The target was immunity protein 21 from Raineyella. Its binding site combined a helical face, rich in leucine and alanine, with neighboring loops and a stretch of strand bearing charged side chains.

Target sequence: MDVPDEDMPPTPDDDLLALVAAVLSRAQDREAAAVVSDGDERYEVAVAPGDRWVVQASSTEWIGTGDSVVSYETQLAAGARQRTEEFPPGWYHPALALLWPHLLPVWGRLGDEYRPARIIDGLNGPAGIVCEALDAPVVGGESLGPWAHVLLNDDLRITLVELEQRTWTLLDIHE

Starting sequence of the 63-residue helical minibinder: SSEERKKIFREILLENAEYDIIAGFFQLYAYLKSEGDEESIELLPEVFKEVYKEVDREYRRRR

Folding the sequences together gives this model.
Amino acid sequence: MDVPDEDMPPTPDDDLLALVAAVLSRAQDREAAAVVSDGDERYEVAVAPGDRWVVQASSTEWIGTGDSVVSYETQLAAGARQRTEEFPPGWYHPALALLWPHLLPVWGRLGDEYRPARIIDGLNGPAGIVCEALDAPVVGGESLGPWAHVLLNDDLRITLVELEQRTWTLLDIHE
Amino acid sequence: SSEERKKIFREILLENAEYDIIAGFFQLYAYLKSEGDEESIELLPEVFKEVYKEVDREYRRRR
């Protein structure tokens, strides 16, 4: 017996899904470097083809080599770096998500926490995506949240993500 | 033909739908880009939309 459609969140429409595809395609096959902030700390981020990446915070550097991830303490005086952590396969630093949008848990995949819900309109086209929690209560056809926000520049690069009481901001980018 | 390519891309994306359709799209796009296959890349948004809607409906039915 089918659940009535009016009691379920709507499937994302064609314009929204086209925007999602465009955002995901934006970062393909490019080297890029950026400075991002989570409100507390600044991260220098670099990405390259082959699943290679670096994230540098004030005291720690994380390096993805395509096959593994290692971290090192940033030491000013010692001349030698000290490995500090081991990571499970497929781990990525959260600061990468502004450059690699597929890492965000907002696309409605099995296991994601959010799905795209609507386009935020801007002066020169889409300015962002509002994402709703998959388990959000729905009243009168409207989700009560919580929400995540993905904001975009005119080239469809992510410039800000608000997710789970944290805001990630793109401060600078070179590609 | 373009319909045969769409069918192949659909099968590739659906095979990834149990794990990560977004990563599947990302990888397929990157592969086609590296091959210079712009005709196939132009087909990907339509295939992605169709597969996404199908996966989304199936997820909702499981409830």

Target residues Leu17, Val20, Ala21 and Leu24 formed the nonpolar face, bordered by Asp14, Asp29, Arg109 and Arg115. All structures here were modeled, and every verdict on binding was a prediction drawn from them rather than a measurement. Each round compared a variant with the parent sequence, meaning the best design so far.

## Round 1: Position 26

Swapping phenylalanine 26 to arginine, in the binder's second helix, was expected to enhance affinity greatly. Both side chains lay against target Gln28 and His102, but arginine added a hydrogen bond to His102, probably suiting this polar edge better. Farther away, binder Arg60 gained a hydrogen bond to the target's Gly108 backbone and contact with its Leu134. The swap was carried forward.

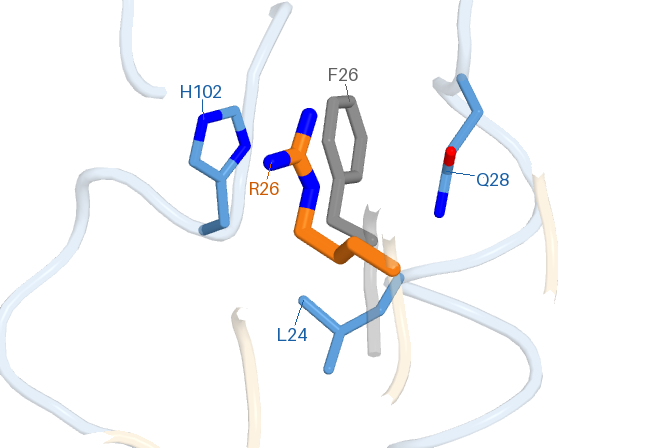
Phenylalanine 26 (gray) to arginine (orange), with target Leu24, Gln28 and His102 in blue. Here and below, any dashes link polar atoms that lie close in one sampled model; the text counts only contacts that most of the models share.

## Round 2: Position 52

Changing tyrosine 52 to tryptophan, in the third helix, gave a far poorer predicted binder. Tyrosine had rested on target Pro12 and Leu17 and hydrogen-bonded to the backbone of target Trp107. The larger ring reached target Val20 and Pro116 but gave up that bond and the Pro12 contact, suggesting that extra bulk could not replace a precise fit.

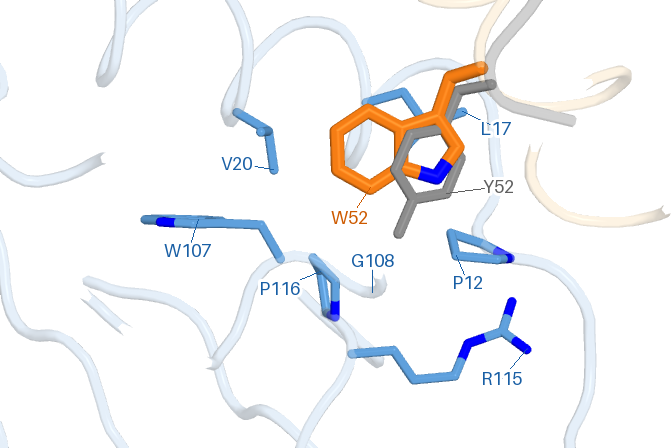
Tyrosine 52 to tryptophan, with target Pro12, Leu17, Val20, Trp107 and Pro116.

## Round 3: Position 59

The swap of tyrosine 59 to lysine, late in the third helix, was disfavored by the calculation. Lysine exchanged the ring's packing against target Arg109 and Leu110 for a hydrogen bond to the target's Gly108 backbone. Binder Arg60 also shifted from target Gly108 and Leu134 to the backbone of target Pro9.

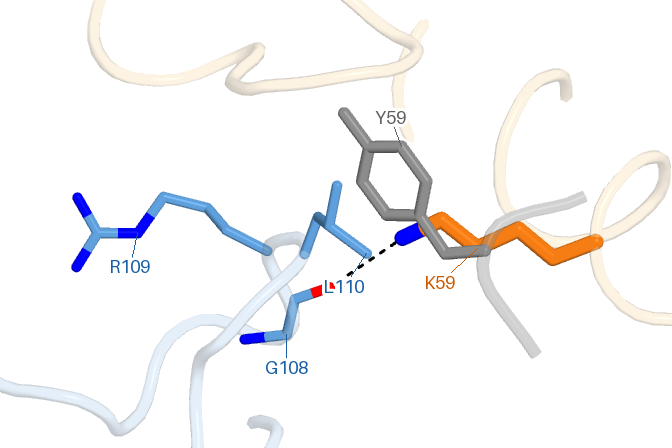
Tyrosine 59 to lysine, beside target Gly108, Arg109 and Leu110.

## Round 4: Position 59

The variant changing tyrosine 59 to valine was predicted to bind worse. Valine kept contact with target Leu110 but not Arg109, and binder Arg60 again moved toward target Pro9. Valine's short reach and modest helix-forming tendency may both have contributed.

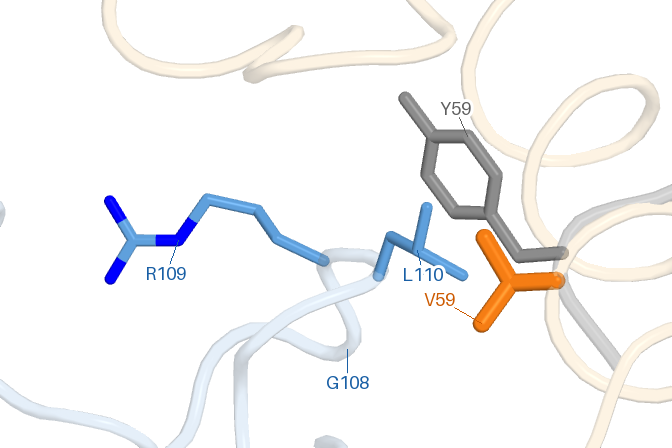
Tyrosine 59 to valine, beside target Gly108, Arg109 and Leu110.

## Round 5: Position 53

Swapping lysine 53 to arginine, in the third helix, was expected to reduce affinity. The salt bridge to target Asp14 survived, as did packing against target Thr11 and Leu17. Arginine lost contact with target Asp13 and bonded to the target's Pro12 backbone, while binder Arg60 shifted as before. Conserving the charge was apparently insufficient.

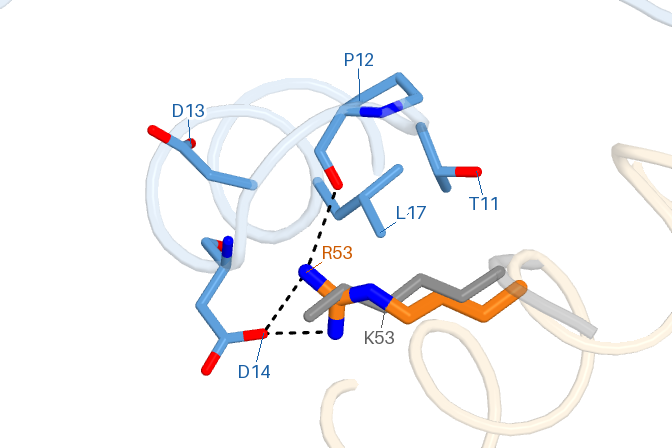
Lysine 53 to arginine, with target Thr11, Pro12, Asp13, Asp14 and Leu17.

## Round 6: Position 59

Changing tyrosine 59 to leucine left predicted binding about the same. Like valine, leucine retained only target Leu110, but binder Arg60 kept its partners this time. An aromatic ring therefore seemed dispensable here, although the parent sequence retained tyrosine.

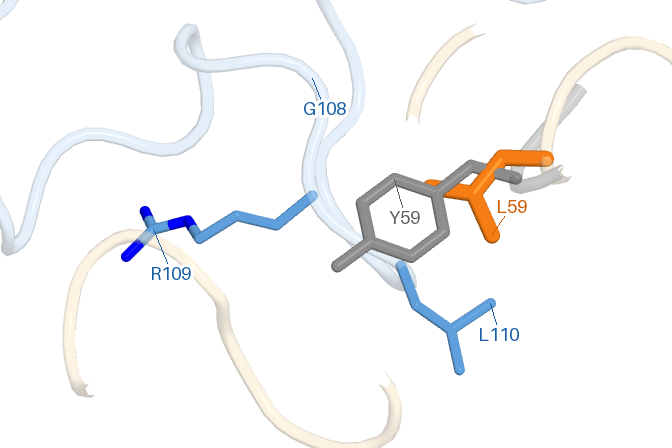
Tyrosine 59 to leucine, beside target Gly108, Arg109 and Leu110.

## Round 7: Position 20

The swap of aspartate 20 to glutamate, in the loop before the second helix, was strongly disfavored by the calculation. Either acid formed a salt bridge with target Arg109, so the local contacts did not explain the penalty. Elsewhere, binder Arg60 left target Gly108 and Leu134 for Pro9.

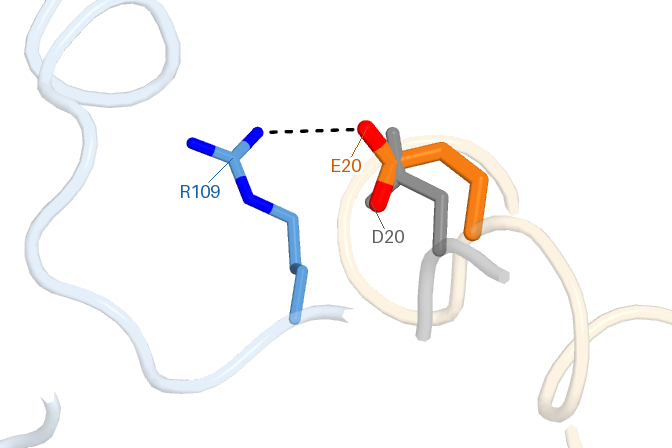
Aspartate 20 to glutamate, with target Arg109.

## Round 8: Positions 56, 59 and 63

Combining aspartate 56 to asparagine, tyrosine 59 to glutamate and arginine 63 to methionine, all near the binder's C terminus, produced a far poorer predicted binder. Neutral Asn56 lost the salt bridge to target Arg115 and the hydrogen bond to target Thr11. Binder Glu59 only grazed the loop where tyrosine had rested, and Met63 let go of target Leu134. No single swap could be assigned the blame.

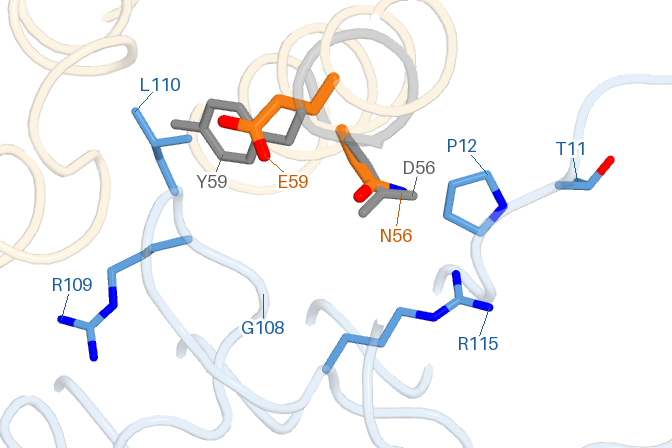
Aspartate 56 to asparagine and tyrosine 59 to glutamate, with target Thr11, Arg109, Leu110 and Arg115.

## Round 9: Position 53

Swapping lysine 53 to asparagine was expected to reduce affinity sharply. The short, neutral amide lost the salt bridge to target Asp14 and scarcely reached target Pro12 and Leu17. Binder Tyr52 and Asp56 lost contacts too. Together with round 5, this suggested that both the charge and shape of lysine mattered.

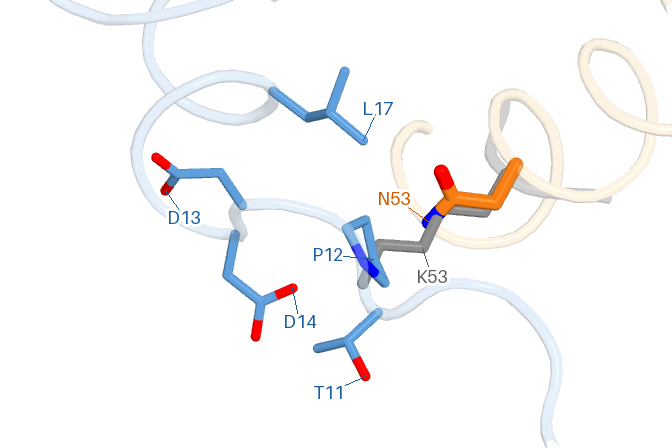
Lysine 53 to asparagine, with target Thr11, Pro12, Asp14 and Leu17.

## Round 10: Position 59

The change of tyrosine 59 to arginine was far inferior by the score. As lysine had, arginine bonded to the target's Gly108 backbone and abandoned its Arg109 and Leu110, while binder Arg60 lost its own bond to Gly108. A long, positive side chain here may have competed with its neighbor.

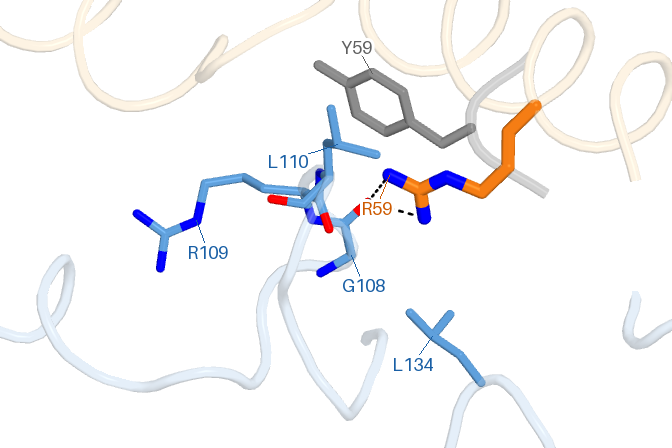
Tyrosine 59 to arginine, with target Gly108, Arg109, Leu110 and Leu134.

## Round 11: Positions 26, 30 and 59

A variant with arginine 26 to phenylalanine, alanine 30 to proline and tyrosine 59 to glutamine was predicted to bind far worse. It could not be placed reliably on the target, so its contacts were unknown. Phenylalanine could not supply arginine's hydrogen bond to target His102, and proline may have distorted the second helix, but the effects were inseparable.

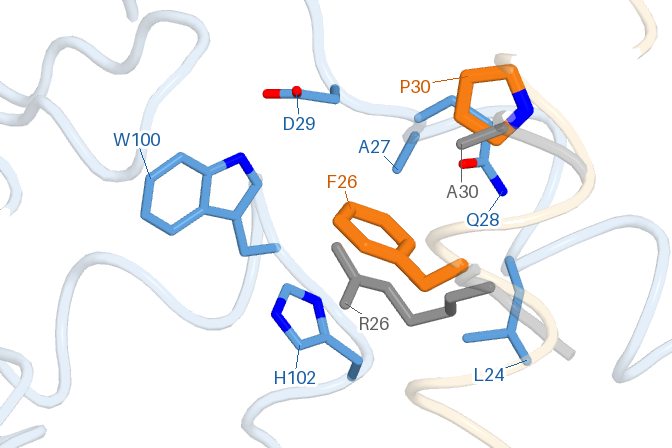
Arginine 26 to phenylalanine and alanine 30 to proline, with target Gln28, Asp29 and His102.

## Round 12: Position 22

Swapping isoleucine 22 to glutamine, in the second helix, was heavily disfavored by the calculation. Isoleucine had nestled among target Leu24, His102, Trp107 and Arg109, whereas the variant had no dependable modeled position. A polar amide probably fitted poorly against these largely nonpolar surfaces.

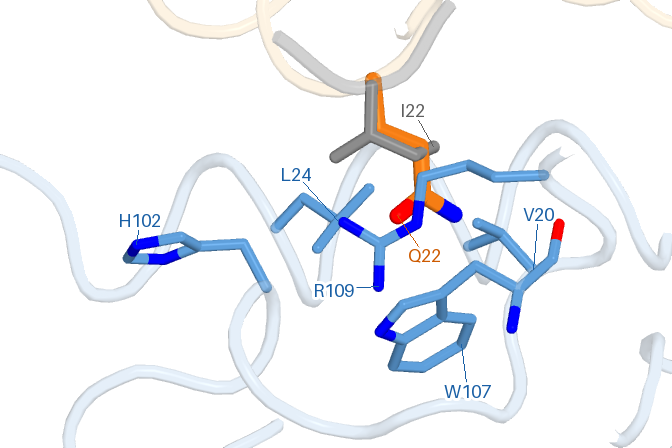
Isoleucine 22 to glutamine, overlaid on the parent's pose, with target Leu24, His102, Trp107 and Arg109.

## Round 13: Position 56

Changing aspartate 56 to arginine, in the third helix, gave a poorer predicted binder. Aspartate had paired with target Arg115 and hydrogen-bonded to target Thr11. Arginine reached the target's Gly108 backbone instead and brought positive charge near Arg115, likely turning attraction into repulsion.

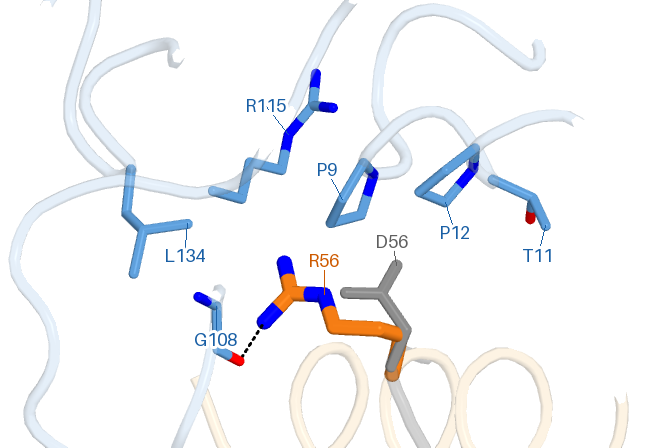
Aspartate 56 to arginine, with target Thr11, Gly108 and Arg115.

## Round 14: Position 40

The swap of serine 40 to glycine, early in the third helix, was expected to enhance affinity. Neither residue made lasting contact with the target. Binder Lys49 gained contact with target Ala18 and binder Arg60 lost its bond to target Gly108, which offered no clear explanation. Gly40 joined Arg26 in the parent sequence.

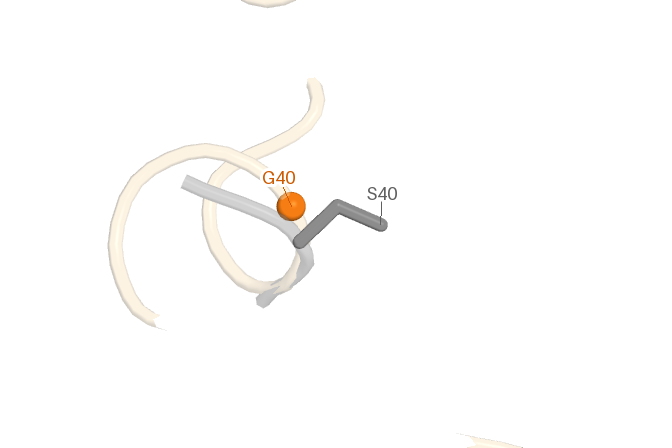
Serine 40 to glycine, with no target residue near enough to show.

## Round 15: Position 25

Changing phenylalanine 25 to methionine, in the second helix, was far inferior by the score. Both residues touched target Ala21 and Leu24, although contacts along the binder's third helix rearranged. A flexible chain may have covered this nonpolar patch less well than a broad, rigid ring.

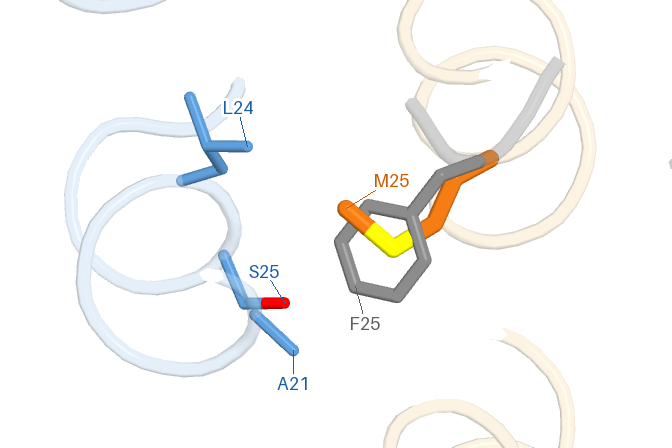
Phenylalanine 25 to methionine, with target Ala21, Leu24 and Ser25.

## Round 16: Position 20

The variant swapping aspartate 20 to tyrosine was predicted to bind worse. Tyrosine lost the salt bridge to target Arg109 and found no regular partner. New contacts from binder Glu18 and Tyr19 to target Leu110 apparently did not compensate. Since glutamate had also been disfavored, size probably mattered here alongside charge.

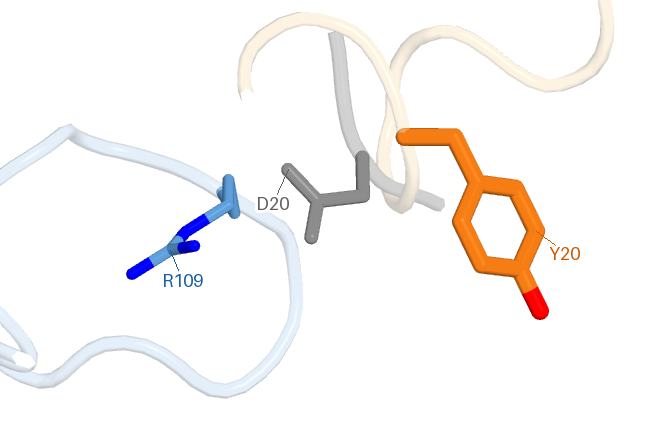
Aspartate 20 to tyrosine, with target Arg109.

## Round 17: Position 25

Swapping phenylalanine 25 to arginine was expected to reduce affinity greatly. The ring had covered target Ala21 and Leu24, and without it no trustworthy arrangement of the complex emerged. Burying a charge on that nonpolar surface would probably have been costly.

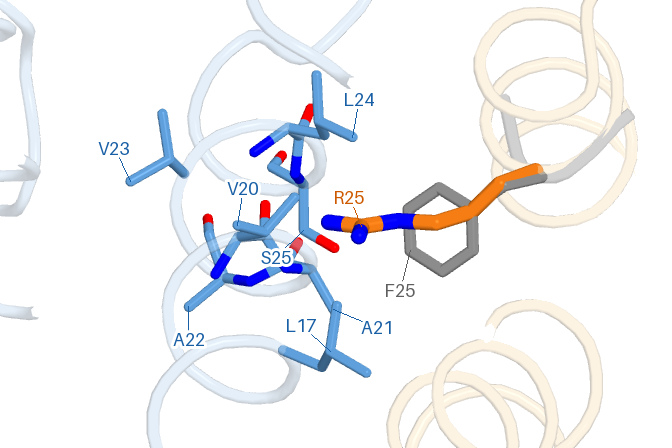
Phenylalanine 25 to arginine, overlaid on the parent's pose, with target Val20, Ala21, Leu24 and Ser25.

## Round 18: Positions 16, 30 and 45

Together, asparagine 16 to tyrosine, alanine 30 to serine and proline 45 to valine gave a better predicted binder. Binder Ser30 made a hydrogen bond to target Asp29 that alanine's side chain could not, and binder Arg26 gained one to target Gln28. In the third helix, Val45 settled against target Ala21, which proline had only brushed. Position 16, in the first helix, stayed off the interface. All three swaps entered the parent sequence, with their individual contributions unresolved.

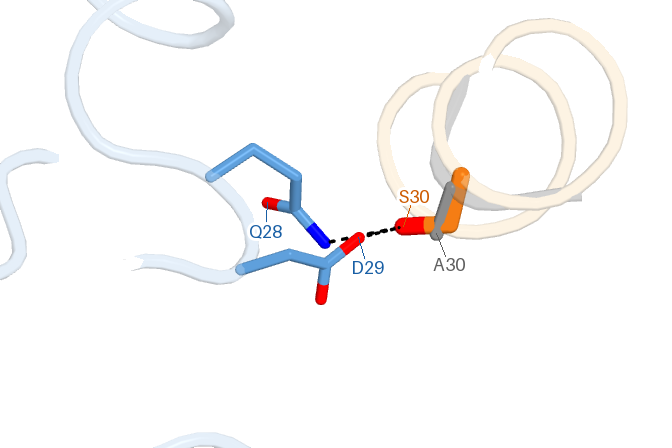
Alanine 30 to serine, with target Gln28 and Asp29.

## Round 19: Positions 2, 5 and 59

The combination of serine 2 to aspartate, arginine 5 to lysine and tyrosine 59 to asparagine was roughly neutral in the calculation. Positions 2 and 5, in the first helix, did not engage the target before or after. Binder Asn59 replaced packing against target Leu110 with glancing contacts along that loop, again suggesting that the ring was not essential. These swaps were not kept.

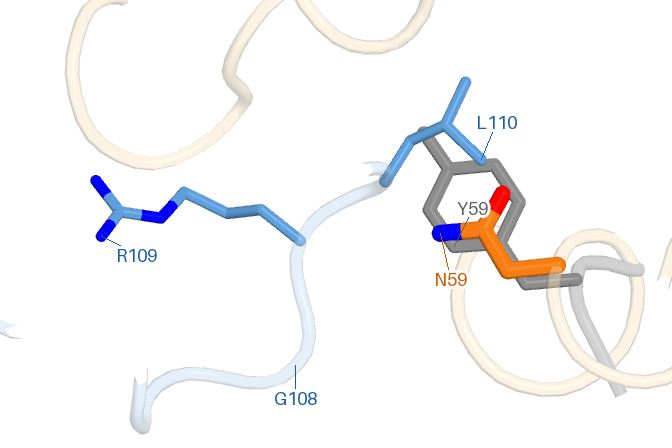
Tyrosine 59 to asparagine, beside target Gly108, Arg109 and Leu110.

## The resulting design

The best design overall came from round 18 and was predicted to bind far better than the start. It carried Tyr16, Arg26, Ser30, Gly40 and Val45.

Final sequence: SSEERKKIFREILLEYAEYDIIAGFRQLYSYLKSEGDEEGIELLVEVFKEVYKEVDREYRRRR

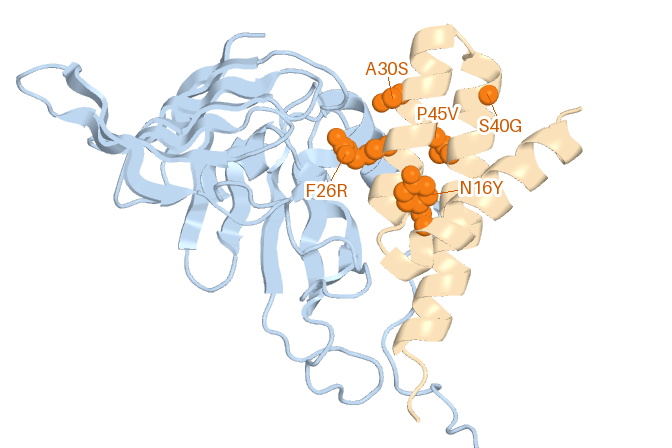
The final complex, with the target pale blue, the binder pale orange and side chains that differ from the start as orange spheres.

The predictions favored a nonpolar center, with binder Ile22 against target Leu24 and Trp107 and the ring of binder Phe25 over target Ala21 and Leu24. Binder Tyr52 combined packing with a hydrogen bond to the target backbone. Around this center, they favored complementary charges: binder Asp20 with target Arg109, binder Lys53 with target Asp14, and binder Asp56 with target Arg115. The polar edge suited arginine at binder position 26, while Ser30 and Val45 were supported only as part of a group, and Gly40 for no evident structural reason.

The calculations disfavored polar replacements at binder positions 22 and 25, methionine at 25, a larger ring at 52, and loss or reversal of the paired charges. Even swaps that conserved charge at 20 and 53 carried a penalty. Position 59 accepted tyrosine, leucine and, in combination, asparagine, but the predictions argued against valine or a positive charge there.